The binder covers a largely helical face of RecX, a regulatory protein from Gammaproteobacteria. This surface is rich in arginines, with hydrophobic patches and a few acidic side chains among them. The structures and effects described here come from a prediction model, and real binding may differ.

Target sequence: MGMASDAEVRETAIRLLARREHSRRELAFKLDGRGFDREQVDPILDDLESRGLLSDVRFAEFFVRSRVSNGCGPLRIRAELRERGVEDGVIAGQLAEVDADWCELAAQVRRKRFGEPIPGEFKQRAKQMRFLQYRGFESEQIRAAVRGDEWD

Starting 93-residue minibinder: GDDDDEEGRRWIRSLSRPDLEFFVGIQYNPVAQFERELRAARDPEEKARIAGLIMDLLEWIAEVERELAGDPEEFEGRKRRLEAQAARIRRLV

Predicted structure:
């Protein structure tokens, strides 16, 4: 169905980027859904990257901070960023750069869902550990959160 | 479209204040870049397209600045600056 002009594709991409940050893969997917040809789209995205309007690094930075504020652990954040096409090196860099105490975050997430008391019963502890695993925390972070001040 | 605008509004409302300040700050860079392109353009249709793009970007920046301000009085100064910039863009077409 008709070839769009380069200007139309570029302006569509820029309007999307103005509304929020996108990864390159996510933006390419949206443009594909609009019917734009991939051979036309790719050079335009290269240009937008060269101009700093499109950035996987910046997308990942915002994504990590947002997911941390929503109580997501590092394993889930990594998986979600990979799904959006962000390279592993960028993911690792952003997870290292974010100022997050993962053990403290896991403890906060546990307290918010289950209350202040540390679970004493095995079944309660197991339930809380499964929840924190689903949220994407690592084994050490989970153990610290359900055993309380073990790290003090 | 309207779906993109709603997605954008949800996204900016999910950001911490420092993150929202950072995001809006970087949006002024493309505005400045496209204003330079507008000044260099000679084709009237190209000028109109670039101006339209800049106006859409400024309108969205105003939406983000309103979120940052929190109330209408704090927003008034930000609004006046954006309106002055929009008027400048219209004069270049």
């Amino acid at each position: 169905m008709g070839m769009a002009s380069d200007a139309e594709v570029r302006e569509t991409a820029i309007r999307l980027l103005a509304r929020r940050e996108h990864s390159r893969r996510e933006l390419a997917f949206k443009l594909d859904g609009r019917g734009f040809d991939r051979e036309q789209v790719d050079p335009i995205l290269d240009d937008l990257e060269s101009r700093g309007l499109l950035s996987d690094v910046r997308f990942a930075e915002f994504f990590v901070r947002s997911r941390v504020s929503n109580g997501c652990g590092p394993l889930r954040i990594r998986a979600e960023l990979r799904e959006r096409g962000v390279e592993d090196g960028v993911i690792a860099g952003q997870l290292a750069e974010v100022d997050a105490d993962w053990c403290e975050l896991a403890a906060q997430v546990r307290r918010k869902r289950f209350g202040e008391p540390i679970p004493g019963e095995f079944k309660q502890r197991a339930k809380q550990m499964r929840f924190l695993q689903y949220r994407g925390f690592e084994s050490e972070q989970i153990r610290a959160a359900v055993r309380g001040d073990e790290w003090d | 479209g309207d779906d993109d605008d709603e997605e954008g509004r949800r996204w900016i409302r999910s950001l911490s204040r420092p993150d929202l300040e950072f995001f809006v700050g970087i949006q002024y860079n493309p505005v400045a870049q496209f204003e330079r392109e507008l000044r260099a353009a000679r084709d009237p249709e190209e000028k109109a397209r670039i101006a339209g793009l800049i106006m859409d970007l400024l309108e969205w920046i105003a939406e983000v600045e309103r979120e940052l301000a929190g109330d209408p009085e704090e927003f008034e100064g930000r609004k006046r600056r954006l309106e002055a910039q929009a008027a400048r863009i219209r004069r270049l077409v």

Each step mutates the template, meaning the best binder so far.

## Step 1: F23I

What does F23I, in the binder's second helix, do? Predicted binding is far weaker, and the template keeps F23. The phenylalanine lies against target R20, E21 and F62, whereas the model cannot place the isoleucine variant reliably. A shorter, branched side chain probably cannot span this site.

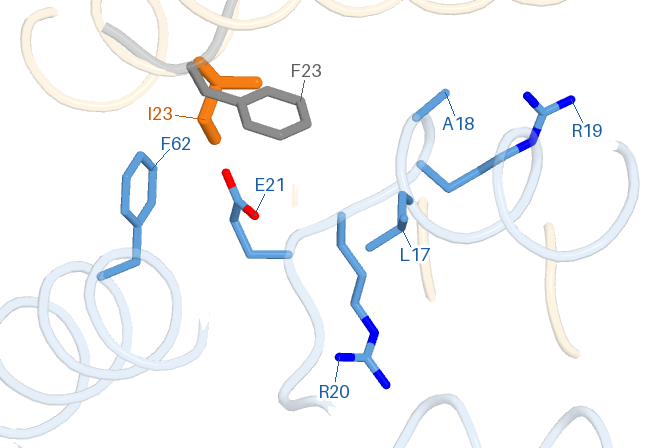
F23I overlaid on the template's pose near target R20, E21 and F62, with the old side chain gray, the new one orange and target residues blue. In every panel, a dashed line is a polar contact in that particular model; the text goes by what most predictions agree on, which may be fewer bonds.

## Step 2: P30F

How does P30F, further along that helix, fare? It gives stronger predicted binding and becomes the template. Both side chains touch target L53, but phenylalanine offers more hydrophobic surface, and removing proline may also steady the helix. The gain comes even though binder D56 loses its salt bridge to target R19.

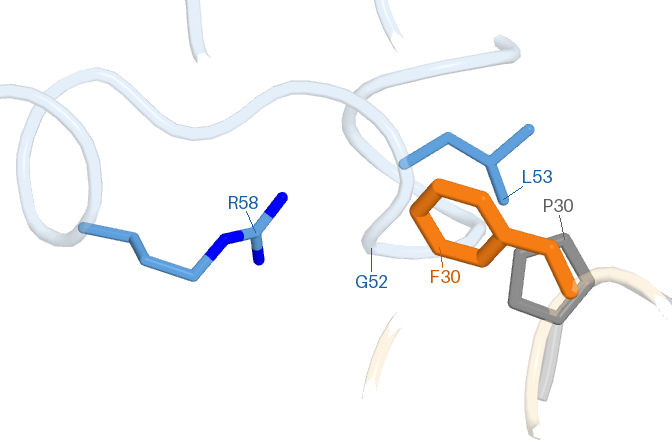
P30F beside target G52, L53 and R58.

## Step 3: D56Q

What follows from D56Q in the third helix? Predicted binding is about the same, so D56 stays. Its salt bridge to target R15 gives way to simple contact from glutamine, and binder L53 loses touch with that arginine. The charge here seems dispensable.

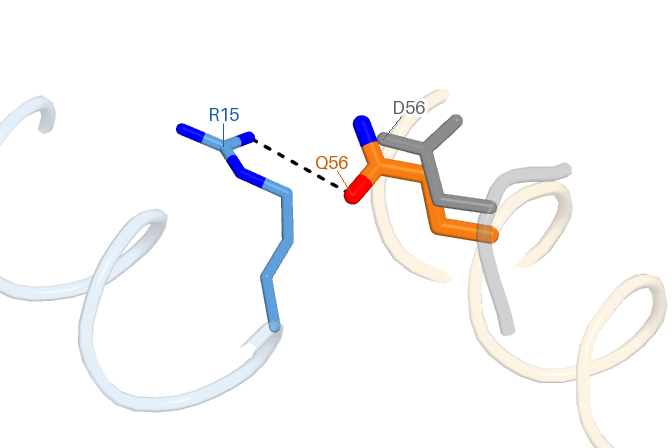
D56Q beside target R15.

## Step 4: F30E

What happens with F30E in the second helix? Predicted binding becomes much weaker, and F30 is retained. The ring rests against target L53, while the glutamate variant has no dependable bound arrangement. A negative charge probably suits this leucine patch poorly.

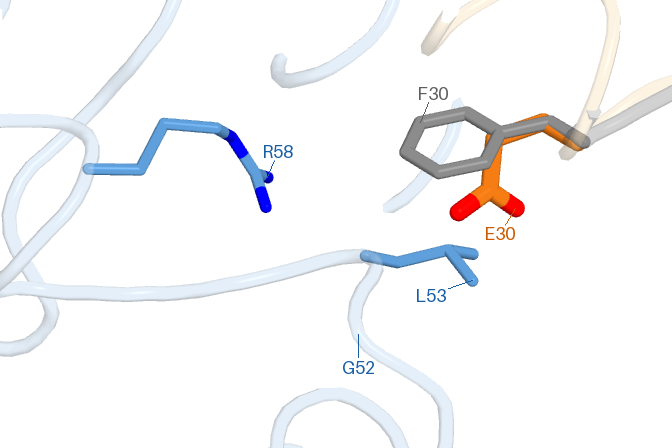
F30E overlaid on the template's pose near target G52, L53 and R58.

## Step 5: W11R

How does the first helix respond to W11R? Weaker predicted binding leaves W11 in place. Tryptophan covers target R20, E21 and F62, but arginine reaches only R20, a like charge. The broad ring appears to supply coverage that a slender chain cannot.

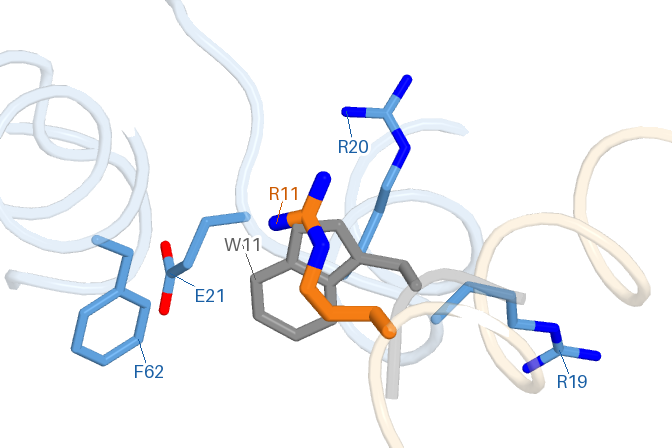
W11R near target R20, E21 and F62.

## Step 6: F22L/F23R

What comes of the neighboring second-helix mutations F22L/F23R? Predicted binding is stronger, and both enter the template. Binder L22 keeps the contact with target F62 but gives up R58. Binder R23 still touches target R20 and F62, and now forms a salt bridge with E21 and hydrogen bonds to the backbone of L17 and A18.

Nearby, binder I26 reaches target F62, and binder Q27 takes over from W60 in hydrogen bonding to the target's A18 backbone. This polar network plausibly explains the gain, though the two mutations are not tested separately.

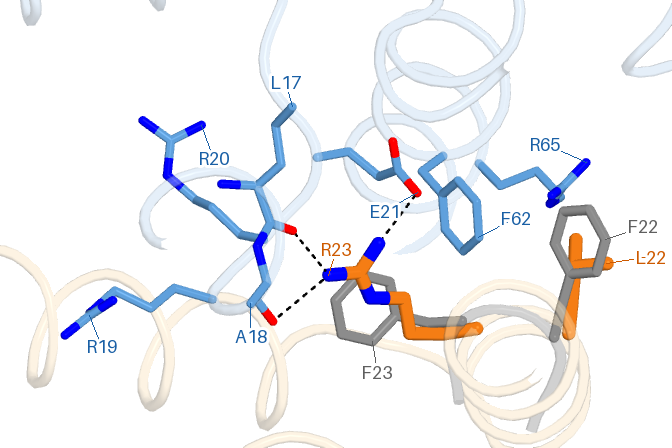
F22L/F23R near target L17, A18, E21 and F62.

## Step 7: R49Y/W60E

How does R49Y/W60E, in the third helix, compare? Predicted binding is weaker, and neither mutation is kept. Binder R49 pairs with target E11, whereas tyrosine touches A7 and hydrogen bonds to its backbone. Binder E60 still meets target A18 and R19, with less surface than tryptophan. Binder D56 now lies near the like charge of target E11, and binder E37 loses its bridge to target R10. Either mutation could be responsible.

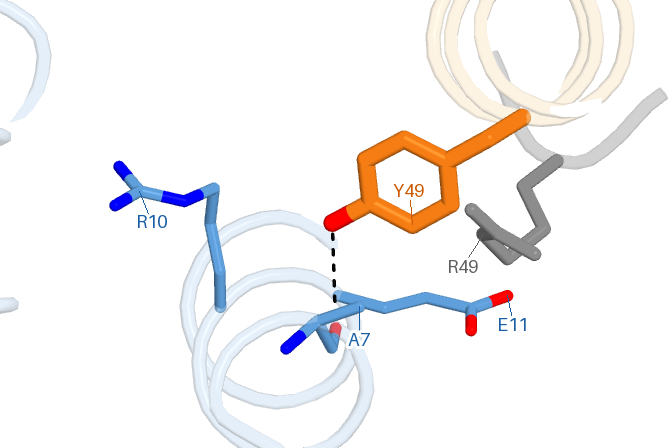
R49Y near target A7, R10 and E11.

## Step 8: R23D/R49A

What if R23D/R49A replaces an arginine in each of the last two helices? The pair is set aside, with weaker predicted binding. Binder D23 loses the backbone hydrogen bonds and puts a negative charge near target E21, while binder A49 hardly reaches target E11. Two salt bridges vanish together, and a regained one between binder D56 and target R19 apparently cannot compensate.

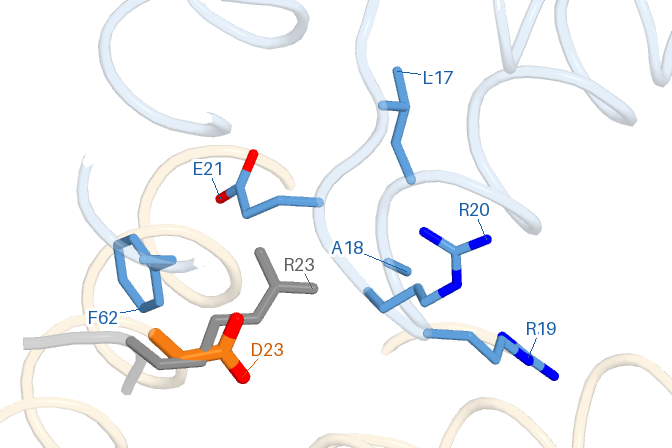
R23D near target L17, A18 and E21.

## Step 9: L22D/R23W

Where does L22D/R23W, in the second helix, lead? It leads to weaker predicted binding, so the template stands. Binder D22 trades contact with target F62 for a salt bridge to R65. Binder W23 lies against target A18, R20, E21 and F62, but lacks arginine's salt bridge and hydrogen bonds. Bulk may be a poor substitute for these, although L22D could share the blame.

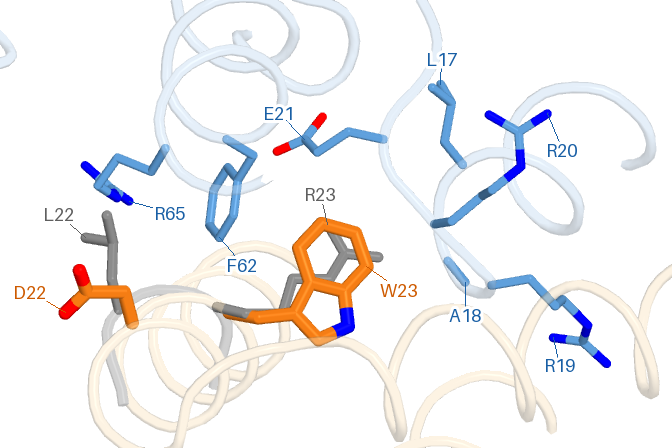
L22D/R23W near target E21, F62 and R65.

## Step 10: M55A/D56V

What is the effect of M55A/D56V in the third helix? Predicted binding hardly changes, and the pair is not adopted. Neither methionine nor alanine at binder position 55 touches the target consistently. Valine keeps contact with target R15 without a salt bridge, again suggesting that position 56 needs no charge.

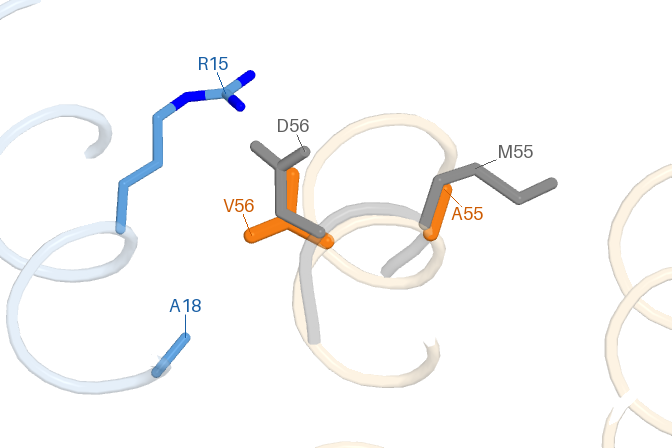
M55A/D56V near target R15 and A18.

## Step 11: F30R

What does F30R bring to the second helix? Predicted binding holds roughly level, and F30 remains. Phenylalanine touches target G52 and L53. Arginine keeps the L53 contact, hydrogen bonds to the target backbone at L17 and L53, and pairs with E21. These gains may be offset by its closeness to the positive target R58, and by lost links from binder Q33 and E37 to target R51 and R10, respectively.

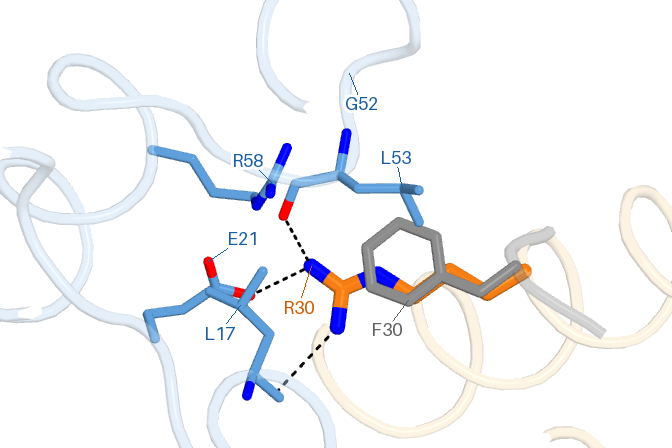
F30R near target L17, E21, L53 and R58.

## Step 12: R23L

How does R23L fare alone in the second helix? Predicted binding is weaker, so R23 is kept. Leucine only grazes target F62 and can form neither the E21 salt bridge nor the backbone hydrogen bonds. This single mutation isolates the arginine's contribution, which probably rests on both its reach and its charged tip.

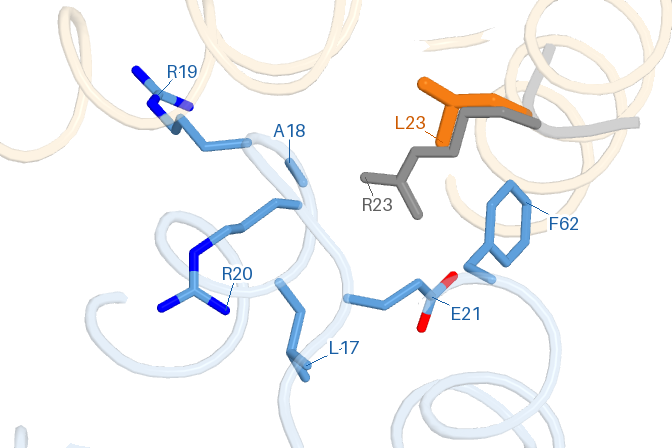
R23L near target L17, A18, E21 and F62.

## Step 13: E37D/D56E

What about E37D/D56E, exchanging acids in the second and third helices? With predicted binding essentially unchanged, the template stays. The shorter binder D37 keeps a salt bridge to target R51 but loses R10, while the longer binder E56 pairs with target R19 as well as R15. The loss and gain may cancel.

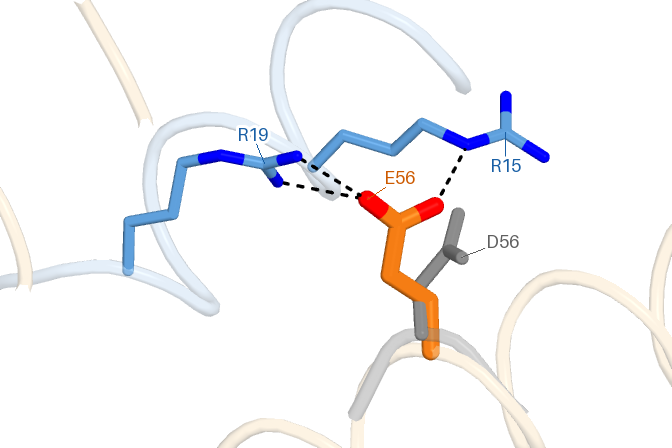
D56E beside target R15 and R19.

## Step 14: D19N/R23E

What results from D19N/R23E, early in the second helix? Predicted binding is far weaker, and both mutations are dropped. Binder D19 touches target F62 and pairs with R65, but neutral asparagine only brushes them. Binder E23 replaces attraction to target E21 with likely repulsion, and binder L57 and W60 no longer nestle against target A18. Each mutation's share is unresolved.

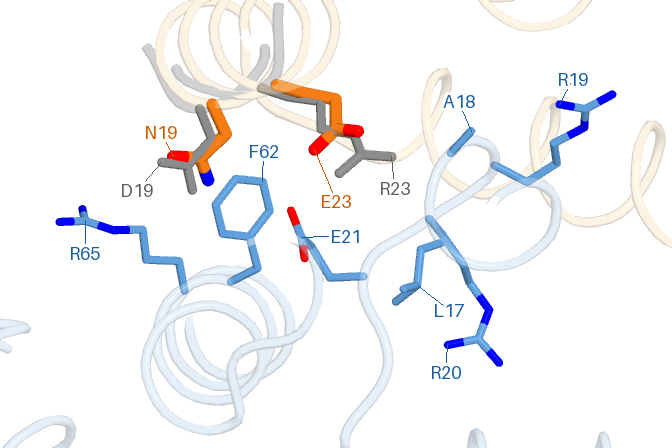
D19N/R23E near target E21, F62 and R65.

## Step 15: R23M/Q27T

How does R23M/Q27T, one turn apart in the second helix, turn out? Much weaker predicted binding leaves the template as it is. Methionine is long but uncharged, and merely skims target A18, R19, R20 and F62. Threonine seems too short to keep glutamine's hydrogen bond to the target's A18 backbone. Binder W60 regains such a bond, but that is apparently too little to replace both residues' polar contacts.

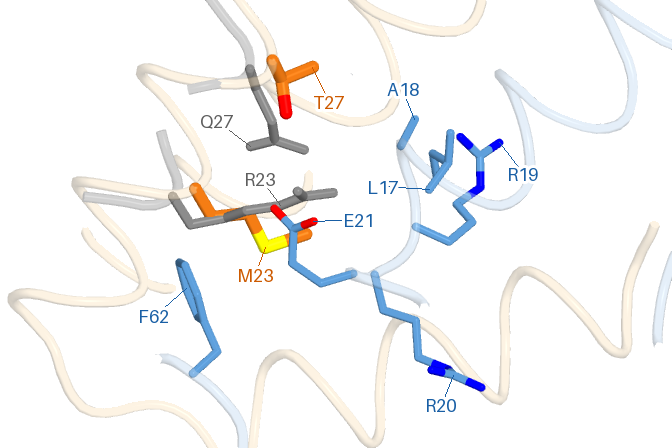
R23M/Q27T near target L17, A18, R20 and F62.

## Step 16: D5A

What does D5A do in the first helix? Predicted binding is much the same, and D5 is retained. Alanine loses the salt bridge to target R19 and scarcely contacts it. That pairing may add little because water competes for charges near the end of the chain.

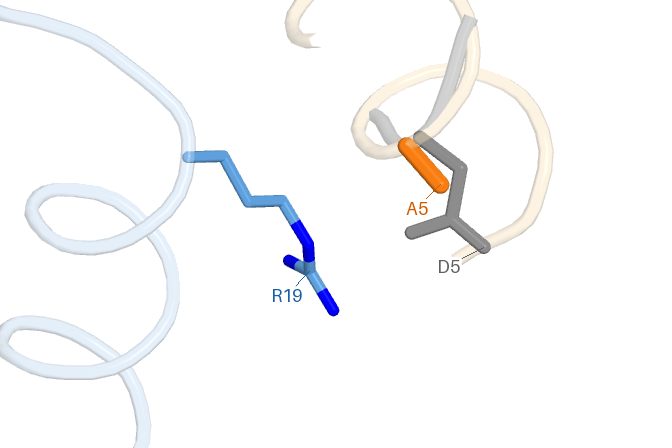
D5A beside target R19.

## What RecX wants from a binder

The best design is the template from step 6. It carries F22L/F23R/P30F and has stronger predicted binding than the start, with a confidently modelled interface.

Final sequence: GDDDDEEGRRWIRSLSRPDLELRVGIQYNFVAQFERELRAARDPEEKARIAGLIMDLLEWIAEVERELAGDPEEFEGRKRRLEAQAARIRRLV

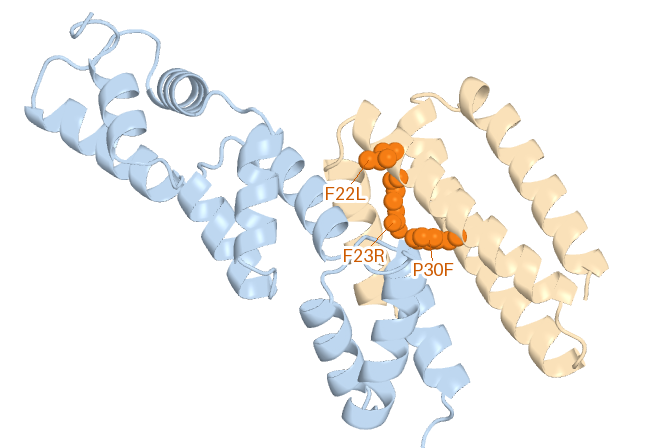
The whole final complex, with the target pale blue, the binder pale orange and side chains that differ from the start as orange spheres.

The predictions favor arginine at binder position 23, where it can pair with target E21 and hydrogen bond to the L17 and A18 backbone. Phenylalanine is workable there in the starting design, but every variant with an aliphatic residue, an acid or tryptophan fares worse than its template. They also favor the broad ring of binder W11 over target R20, E21 and F62. At position 30, phenylalanine or arginine suits the patch around target L53, while proline does less well and glutamate is best avoided.

Binder D19, L22, Q27, R49 and W60 look worth keeping, though they are changed only in pairs. Binder positions 5 and 56 tolerate losing their salt bridges. Despite the target's many arginines, the predictions favor close hydrophobic coverage and a well-placed positive charge over simply adding acids.